# Tuning a minibinder for the ATP synthase epsilon chain

The target is the bacterial ATP synthase epsilon chain.

Target sequence: MKPFSVALVAPSQPLAIFRATALTVPGTSGSFGCLPGREPLVATLGLGLVHVTEEGGKEHWFAVTGGFFEMIDDMATILADALIPGATVQHPAHLRGKPLYFRQEYASDVAKVDIARAMLWRRLHPNEDA

Starting minibinder: SEEERIEALYDEIMSKFYAFLDENEETRDPELIEEFINSPDIQELLAKLPPEIRRIVLRVLRLFYQYWLAKKQ

The two are predicted to dock like this:
Amino acid sequence: MKPFSVALVAPSQPLAIFRATALTVPGTSGSFGCLPGREPLVATLGLGLVHVTEEGGKEHWFAVTGGFFEMIDDMATILADALIPGATVQHPAHLRGKPLYFRQEYASDVAKVDIARAMLWRRLHPNEDA
Amino acid sequence: SEEERIEALYDEIMSKFYAFLDENEETRDPELIEEFINSPDIQELLAKLPPEIRRIVLRVLRLFYQYWLAKKQ
């Protein structure tokens, strides 16, 4: 698999650049995978998970509350409205044990962040009760 | 370290970029980003980045500005 660059950008976040062999992003119509060498692709991102697999197989998970995506040549750029890294994510207390139903068009920015945190945490801890 | 130096340069460029966005909140000019990029203080900061990182930062600035303009509608 040919590697490509991935840049994740969000307000008040440090620059994150990966050399990746796989990338999955949450398009507004559903999650999709990204590969190099195709036609330029732009997409609006919804609330959901970003999954990066580095050269060598190390995986990174993030949640975003929305944003924009561009894949041109061998570089993917993700602009996130808010970005939550999997390495430091904590489940919000008020959502523990609850199903995660939401309507993006009506959710506040705070609610979106909390839903994103819960979704990410549950993905990373599938054998634990929320 | 080189990683810390790069991160500090990126943080400074982005701090100035966010100020630029605030100063131009009422503007819809898609070409204004090039005036920001070509300003002497931004060019000086960009020149201190390794070439590969500089190209990435330039793409980030241009794409972010376009996204920001689109959200203002």
């Amino acid at each position: 698999m040919k590697p490509f660059s991935v840049a994740l950008v969000a307000p008040s976040q440090p620059l994150a650049i990966f050399r990746a062999t796989a990338l999955t992003v949450p398009g507004t119509s559903g999650s999709f995978g990204c590969l190099p060498g195709r036609e330029p692709l732009v997409a609006t991102l919804g609330l959901g998970l970003v999954h990066v697999t580095e050269e060598g197989g190390k995986e990174h998970w993030f949640a975003v509350t929305g944003g924009f995506f561009e894949m041109i040549d061998d570089m993917a750029t993700i602009l996130a409205d808010a970005l939550i890294p999997g390495a430091t994510v904590q489940h919000p207390a008020h959502l523990r044990g609850k199903p995660l139903y939401f309507r993006q068009e009506y959710a506040s920015d705070v609610a979106k962040v909390d839903i994103a945190r819960a979704m990410l945490w549950r993905r990373l801890h599938p054998n634990e009760d929320a | 370290s080189e990683e810390e130096r790069i991160e500090a340069l990126y943080d400074e460029i982005m701090s100035k970029f966010y100020a630029f966005l605030d100063e131009n909140e009422e503007t819809r000019d898609p070409e204004l980003i090039e005036e920001f990029i070509n300003s002497p203080d931004i060019q000086e900061l960009l020149a201190k980045l390794p070439p590969e990182i500089r190209r990435i930062v330039l793409r980030v600035l241009r794409l972010f500005y376009q996204y920001w303009l689109a959200k203002k509608q």

Every structure and binding outcome here is a computational prediction, and none comes from an experiment.

## Step 1: F64Y

Swapping the binder's F64 for tyrosine is expected to enhance affinity. The phenylalanine, on helix 4, rests against target V9 and L79. Tyrosine keeps the ring and adds a hydroxyl, but retains only the L79 contact, while binder R59 loses a hydrogen bond to the backbone of target M75. These contacts don't explain the gain. The mutant becomes the parent, the design on which further mutations are made.

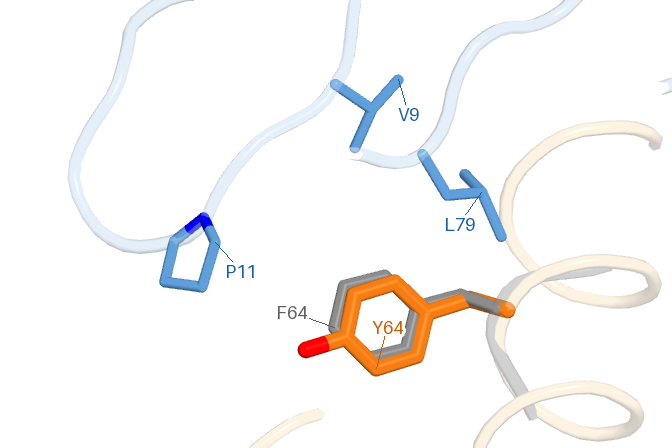
F64Y, with the old side chain in gray, the new one in orange, and target V9, P11 and L79 in blue. In every panel, a dashed line is a polar contact in that particular model; the description keeps to bonds found in a majority of the models.

## Step 2: I53R, V57R and Y67F

Together, I53R, V57R and Y67F are expected to reduce affinity sharply. In the parent's helix 4, I53 and V57 only graze target I17 and L15, respectively. Binder Y67 lies against target G67, F68 and L79 and hydrogen-bonds to D81.

The mutant cannot be placed reliably on the target. Losing the tyrosine hydroxyl could hurt, as could putting charges beside hydrophobic residues, but the effects can't be separated. The parent stays.

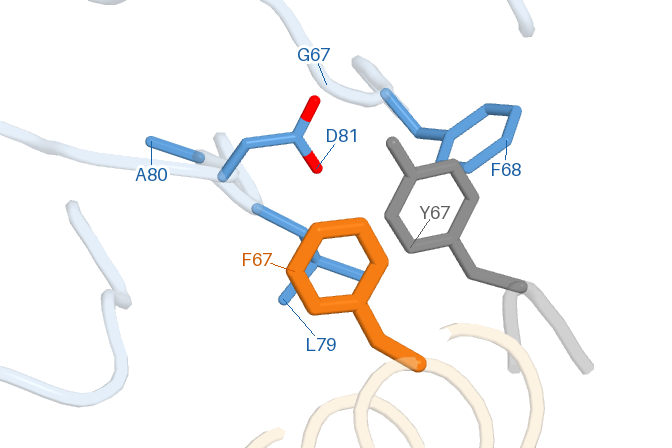
Y67F with target G67, F68, L79, A80 and D81.

## Step 3: Y10E, Y18W and E25P

The combination of Y10E, Y18W and E25P is expected to enhance affinity greatly. On helix 1, Y18 only brushes target A10 and P11, whereas the larger tryptophan settles against V9, A10 and P11. Y10E loosens a contact with target L15, and loop position 25 has no lasting target contact in either form.

Elsewhere, binder M14 and V60 pick up target L15 and binder Y64 reaches P11, while binder E7 and L63 let go of target P14 and F68, respectively. The tryptophan's broad ring is a plausible contributor, though this step doesn't isolate it. All three mutations carry forward.

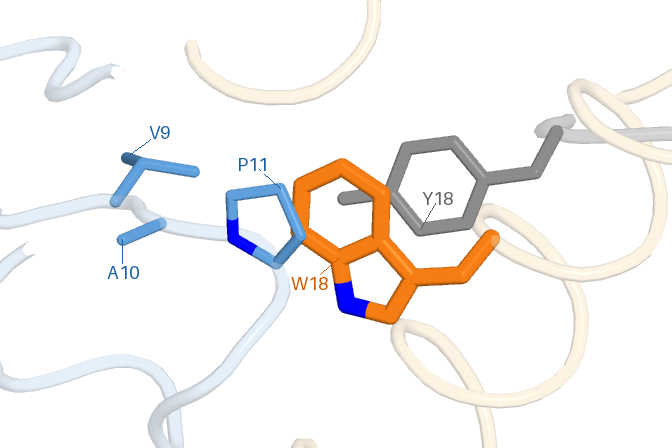
Y18W with target V9, A10 and P11.

## Step 4: E10S

E10S leaves predicted affinity essentially unchanged. The glutamate skims target L15 and I17, and the shorter serine skims only L15. Neither does much at the interface, so there is probably little to lose. The parent keeps E10.

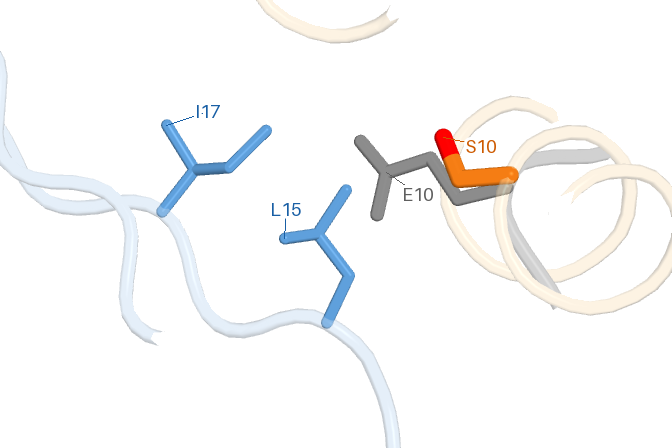
E10S with target L15 and I17.

## Step 5: L63E, Y64L and K71N

A large reduction in affinity is expected from L63E, Y64L and K71N, all on helix 4. Binder L63 sits against target E70, T77 and L79, and glutamate there puts a negative charge near that of E70. Leucine at 64 keeps target V9 and L79 but misses P11. Asparagine at 71 gives up the lysine's salt bridge to target D81.

Charge repulsion, thinner packing and the missing ion pair may all contribute. None of these mutations is kept.

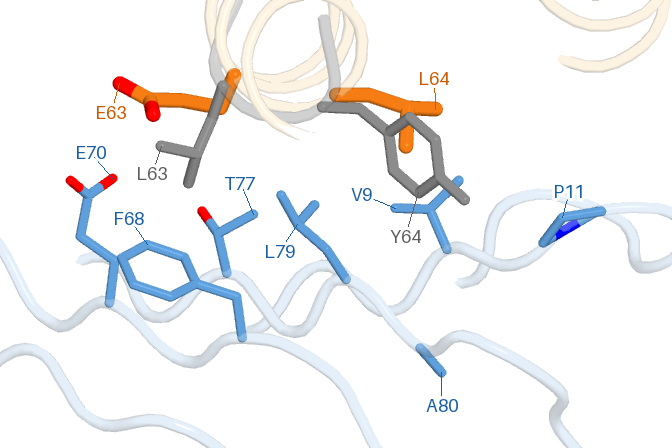
L63E and Y64L with target residues including V9, P11, E70, T77 and L79.

## Step 6: V60D

V60D is expected to reduce affinity severely. The valine, on helix 4, nestles against target V9 and L15. With aspartate in its place, the binder shifts on the target and residue 60 meets target F102 instead. The likely cause is the cost of burying a carboxylate against hydrophobic side chains, which cannot replace its hydrogen bonds to water. V60 stays.

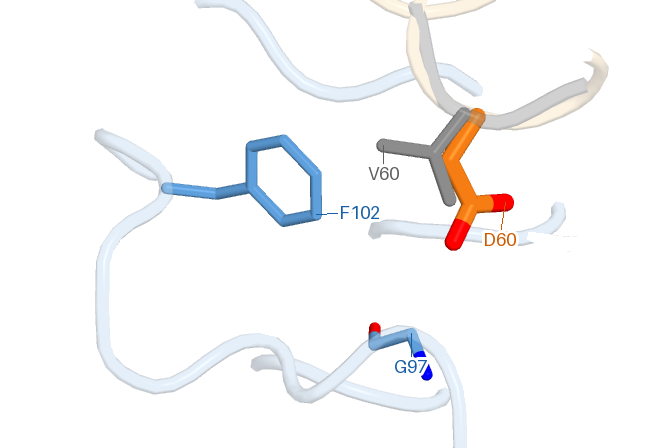
V60D with target G97 and F102, the old binder overlaid on the new pose.

## Step 7: R59Y

With R59Y, affinity is expected to hold roughly steady. The arginine, on helix 4, forms a salt bridge with target D73, hydrogen-bonds to the I72 backbone and leans on M75. Tyrosine trades these for a hydrogen bond to target E70. Binder Y64 also gains a bond to the target's A80 backbone, while binder M14 and V60 lose hold of L15. The gains and losses may cancel, and the parent retains R59.

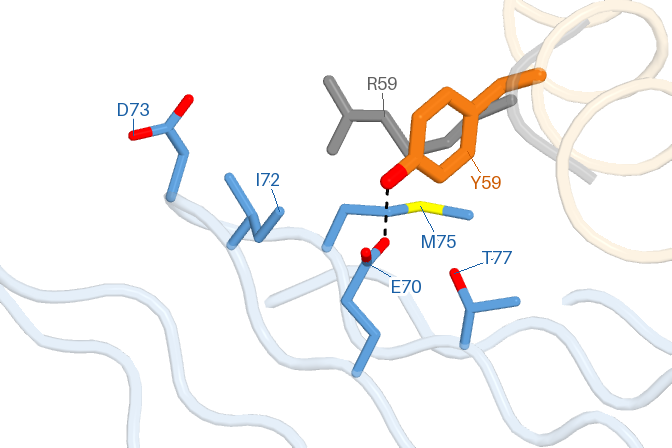
R59Y with target E70, I72, D73, M75 and T77.

## Step 8: Y64F, Y67S and K71H

Making Y64F, Y67S and K71H at once is expected to reduce affinity substantially. Phenylalanine at 64 preserves the contacts with target V9, P11 and L79. Serine at 67, however, cannot cover target G67, F68 and L79 as the ring does, and keeps just a glancing contact with L79. Target D81 loses both its hydrogen bond from Y67 and its salt bridge from K71.

The contacts point toward positions 67 and 71, though step 1 suggests Y64F costs something too. The parent is unchanged.

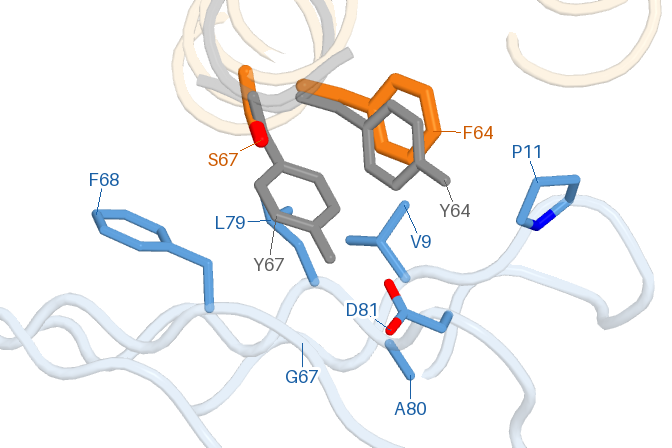
Y64F and Y67S with target residues including V9, P11, F68, L79 and D81.

## Step 9: L63G

Removing a side chain with L63G is expected to enhance affinity. The leucine touches target E70, T77 and L79, while glycine hardly reaches L79. Its neighbors gain, though: binder I56 meets target S5, and binder R59 and Y64 hydrogen-bond to the backbones of target M75 and A80, respectively. R59 does lose its salt bridge to target D73.

Glycine usually destabilizes a helix, but here less bulk may let helix 4 seat better against the target's strands. G63 joins the parent.

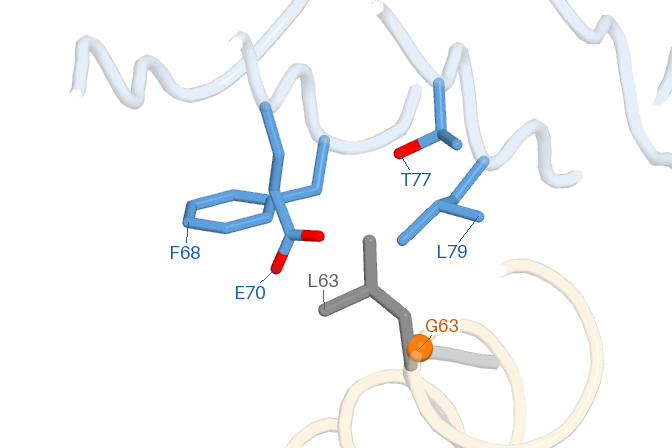
L63G with target F68, E70, T77 and L79.

## Step 10: V60I

V60I adds a single carbon and is expected to reduce affinity. Isoleucine keeps the valine's contacts with target V9 and L15 and adds A7 and M75, but binder I56 loses target S5. The extra bulk may nudge the helix out of its preferred seat, so touching more residues need not mean fitting better. The valine remains.

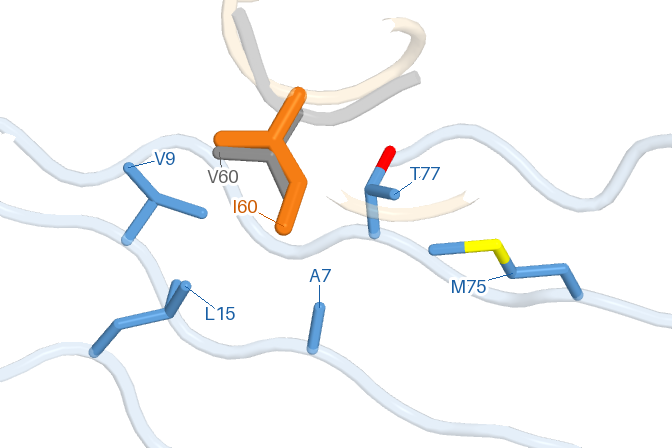
V60I with target A7, V9, L15, M75 and T77.

## Step 11: G63M

Reduced affinity is the expectation for G63M. Methionine restores the contacts that leucine had with target E70, T77 and L79. Meanwhile, binder I56 parts from target S5, and binder R59 loses its bond to the M75 backbone. This partly reverses step 9, supporting the idea that a large side chain here acts as a spacer. The parent keeps its glycine.

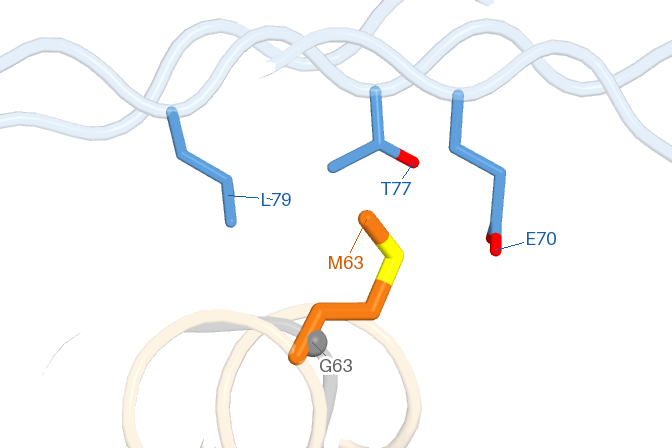
G63M with target E70, T77 and L79.

## Step 12: I53M, I56V and Y67H

As a set, I53M, I56V and Y67H are expected to reduce affinity steeply. Methionine at 53 gains a faint contact with target I17. Valine at 56 holds target I17 and M75 but loses S5. Histidine at 67 keeps the tyrosine's partners, including the hydrogen bond to target D81.

Such modest contact changes don't account for so large a drop, and no one mutation can be blamed. All three are discarded.

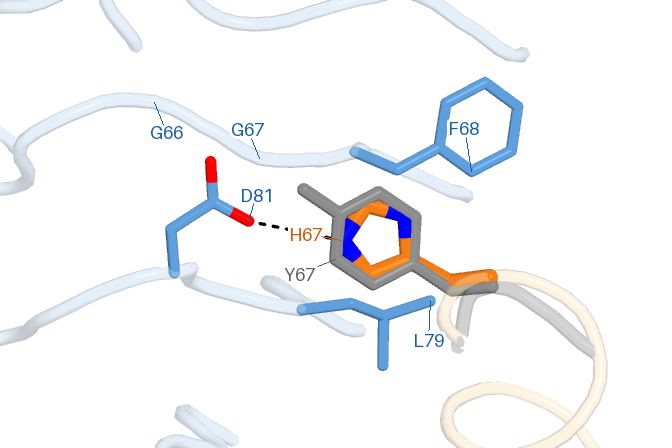
Y67H with target G66, G67, F68, L79 and D81.

## Step 13: W18Y

The reversion W18Y is expected to reduce affinity. Tryptophan spans target V9, A10 and P11. Tyrosine keeps P11 and hydrogen-bonds to the A10 backbone but misses V9, and binder Y64 loses its bond to target A80.

This isolates one mutation from step 3, and suggests that broad nonpolar coverage is worth more on this patch than a new hydrogen bond. W18 is retained.

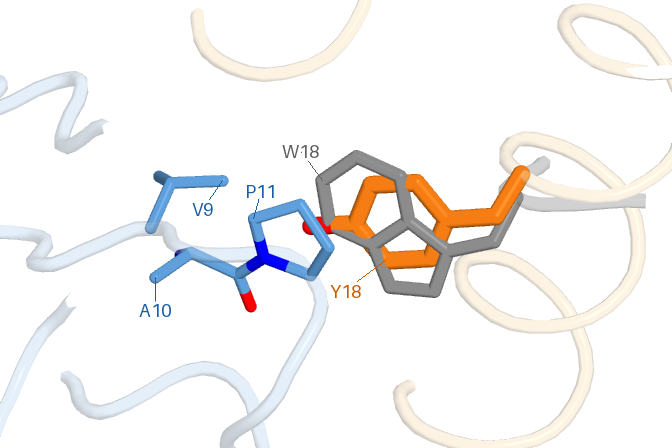
W18Y with target V9, A10 and P11.

## Step 14: V60Y

Affinity is expected to fall sharply with V60Y. The parent's valine fits against target V9 and L15, but the mutant yields no trustworthy binding arrangement, so its contacts are unknown. Given that even isoleucine is disfavored, an aromatic ring is probably too large for the space. The parent stands.

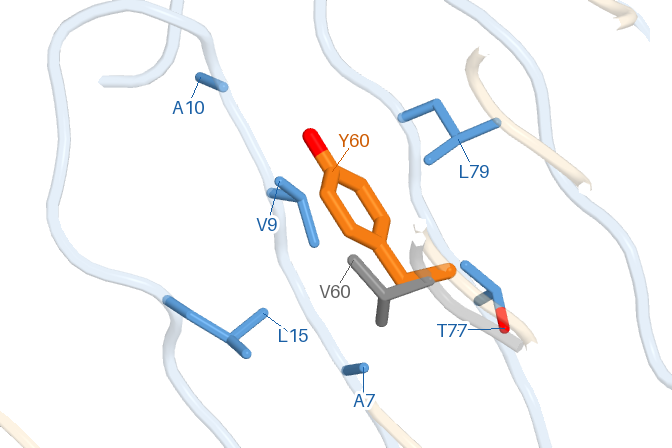
V60Y with target residues including A7, V9, L15, T77 and L79.

## Step 15: V60L, G63M and Y64F

Combining V60L, G63M and Y64F is expected to reduce affinity greatly. Leucine at 60 adds target A7, methionine at 63 meets target E70, T77 and L79, and phenylalanine at 64 loses the bond to the target's A80 backbone. Binder I56 comes away from target S5, I17 and M75.

Added bulk at 60 and 63 may lever that part of the helix off the surface, in line with steps 10 and 11, although each mutation's share is unknown. None carries forward.

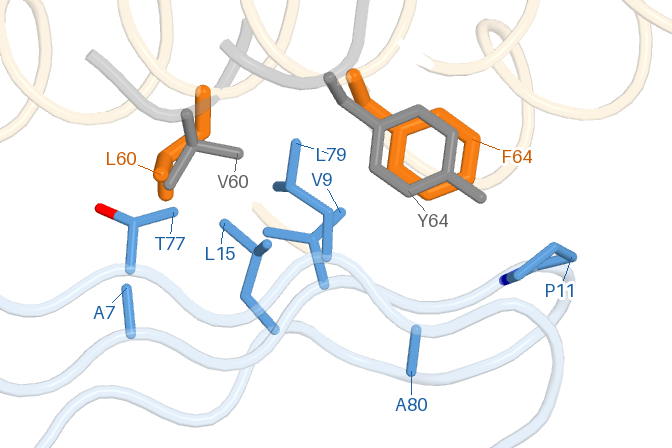
Y64F and V60L with target residues including A7, V9, L15, L79 and A80.

## Step 16: E10R

E10R is expected to make little difference to affinity. Where glutamate lightly touches target L15 and I17, arginine hydrogen-bonds to the L15 backbone and lies along I17. Negative, neutral and positive side chains all fare similarly here, which suggests a tolerant position at the rim of the interface. E10 stays.

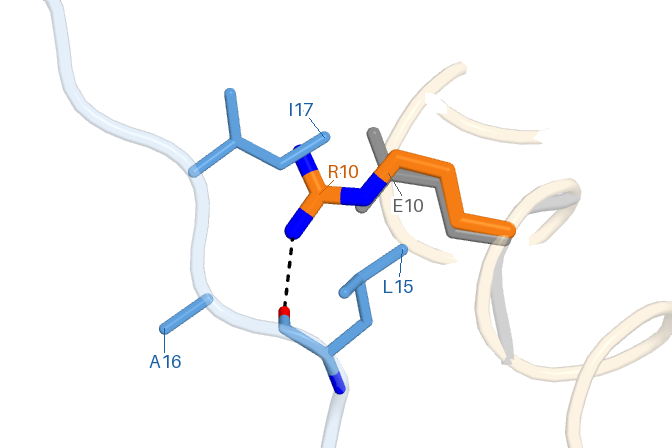
E10R with target L15, A16 and I17.

## The final design

The best design is the parent from step 9, which carries Y10E, Y18W, E25P, L63G and F64Y. Its interface is modelled with confidence, and its predicted affinity is far higher than that of the starting binder.

Final sequence: SEEERIEALEDEIMSKFWAFLDENPETRDPELIEEFINSPDIQELLAKLPPEIRRIVLRVLRGYYQYWLAKKQ

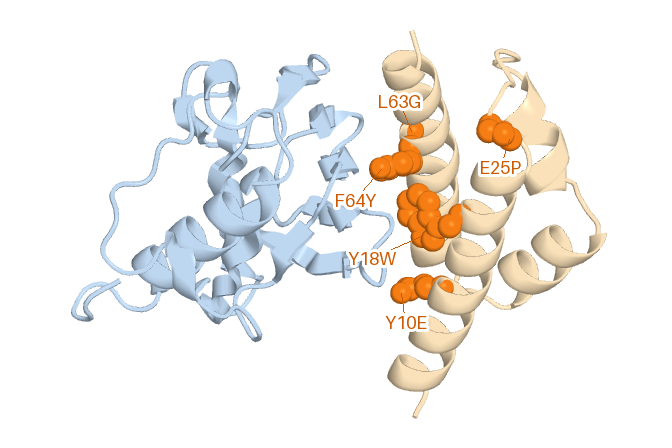
The final complex, with the target in pale blue, the binder in pale orange and the side chains that differ from the start as orange spheres.

## What this target wants from a binder

The predictions favor a helix seated closely on the target's strands, with aromatic rings covering nearby nonpolar surface. Tryptophan suits binder position 18, over target V9, A10 and P11. Tyrosine suits 64, where it covers target V9, P11 and L79 and bonds to the A80 backbone. Binder Y67 covers target G67, F68 and L79 and joins K71 in holding target D81. Every variant altering Y67 or K71 is predicted to bind much more weakly, though neither is changed alone.

In the middle of helix 4, the predictions favor small residues: valine at 60, against target V9 and L15, and glycine at 63. Around them, binder I56 and M14 add hydrophobic contacts, and binder E52 forms a salt bridge with target R19. Binder R59 bonds to the target backbone, although tyrosine does about as well there, and position 10 accepts varied polar side chains.

The changes to avoid, by these predictions, are extra bulk at 60 or 63, a negative charge at 60 and probably at 63 beside target E70, and, less certainly, removing the partners of target D81.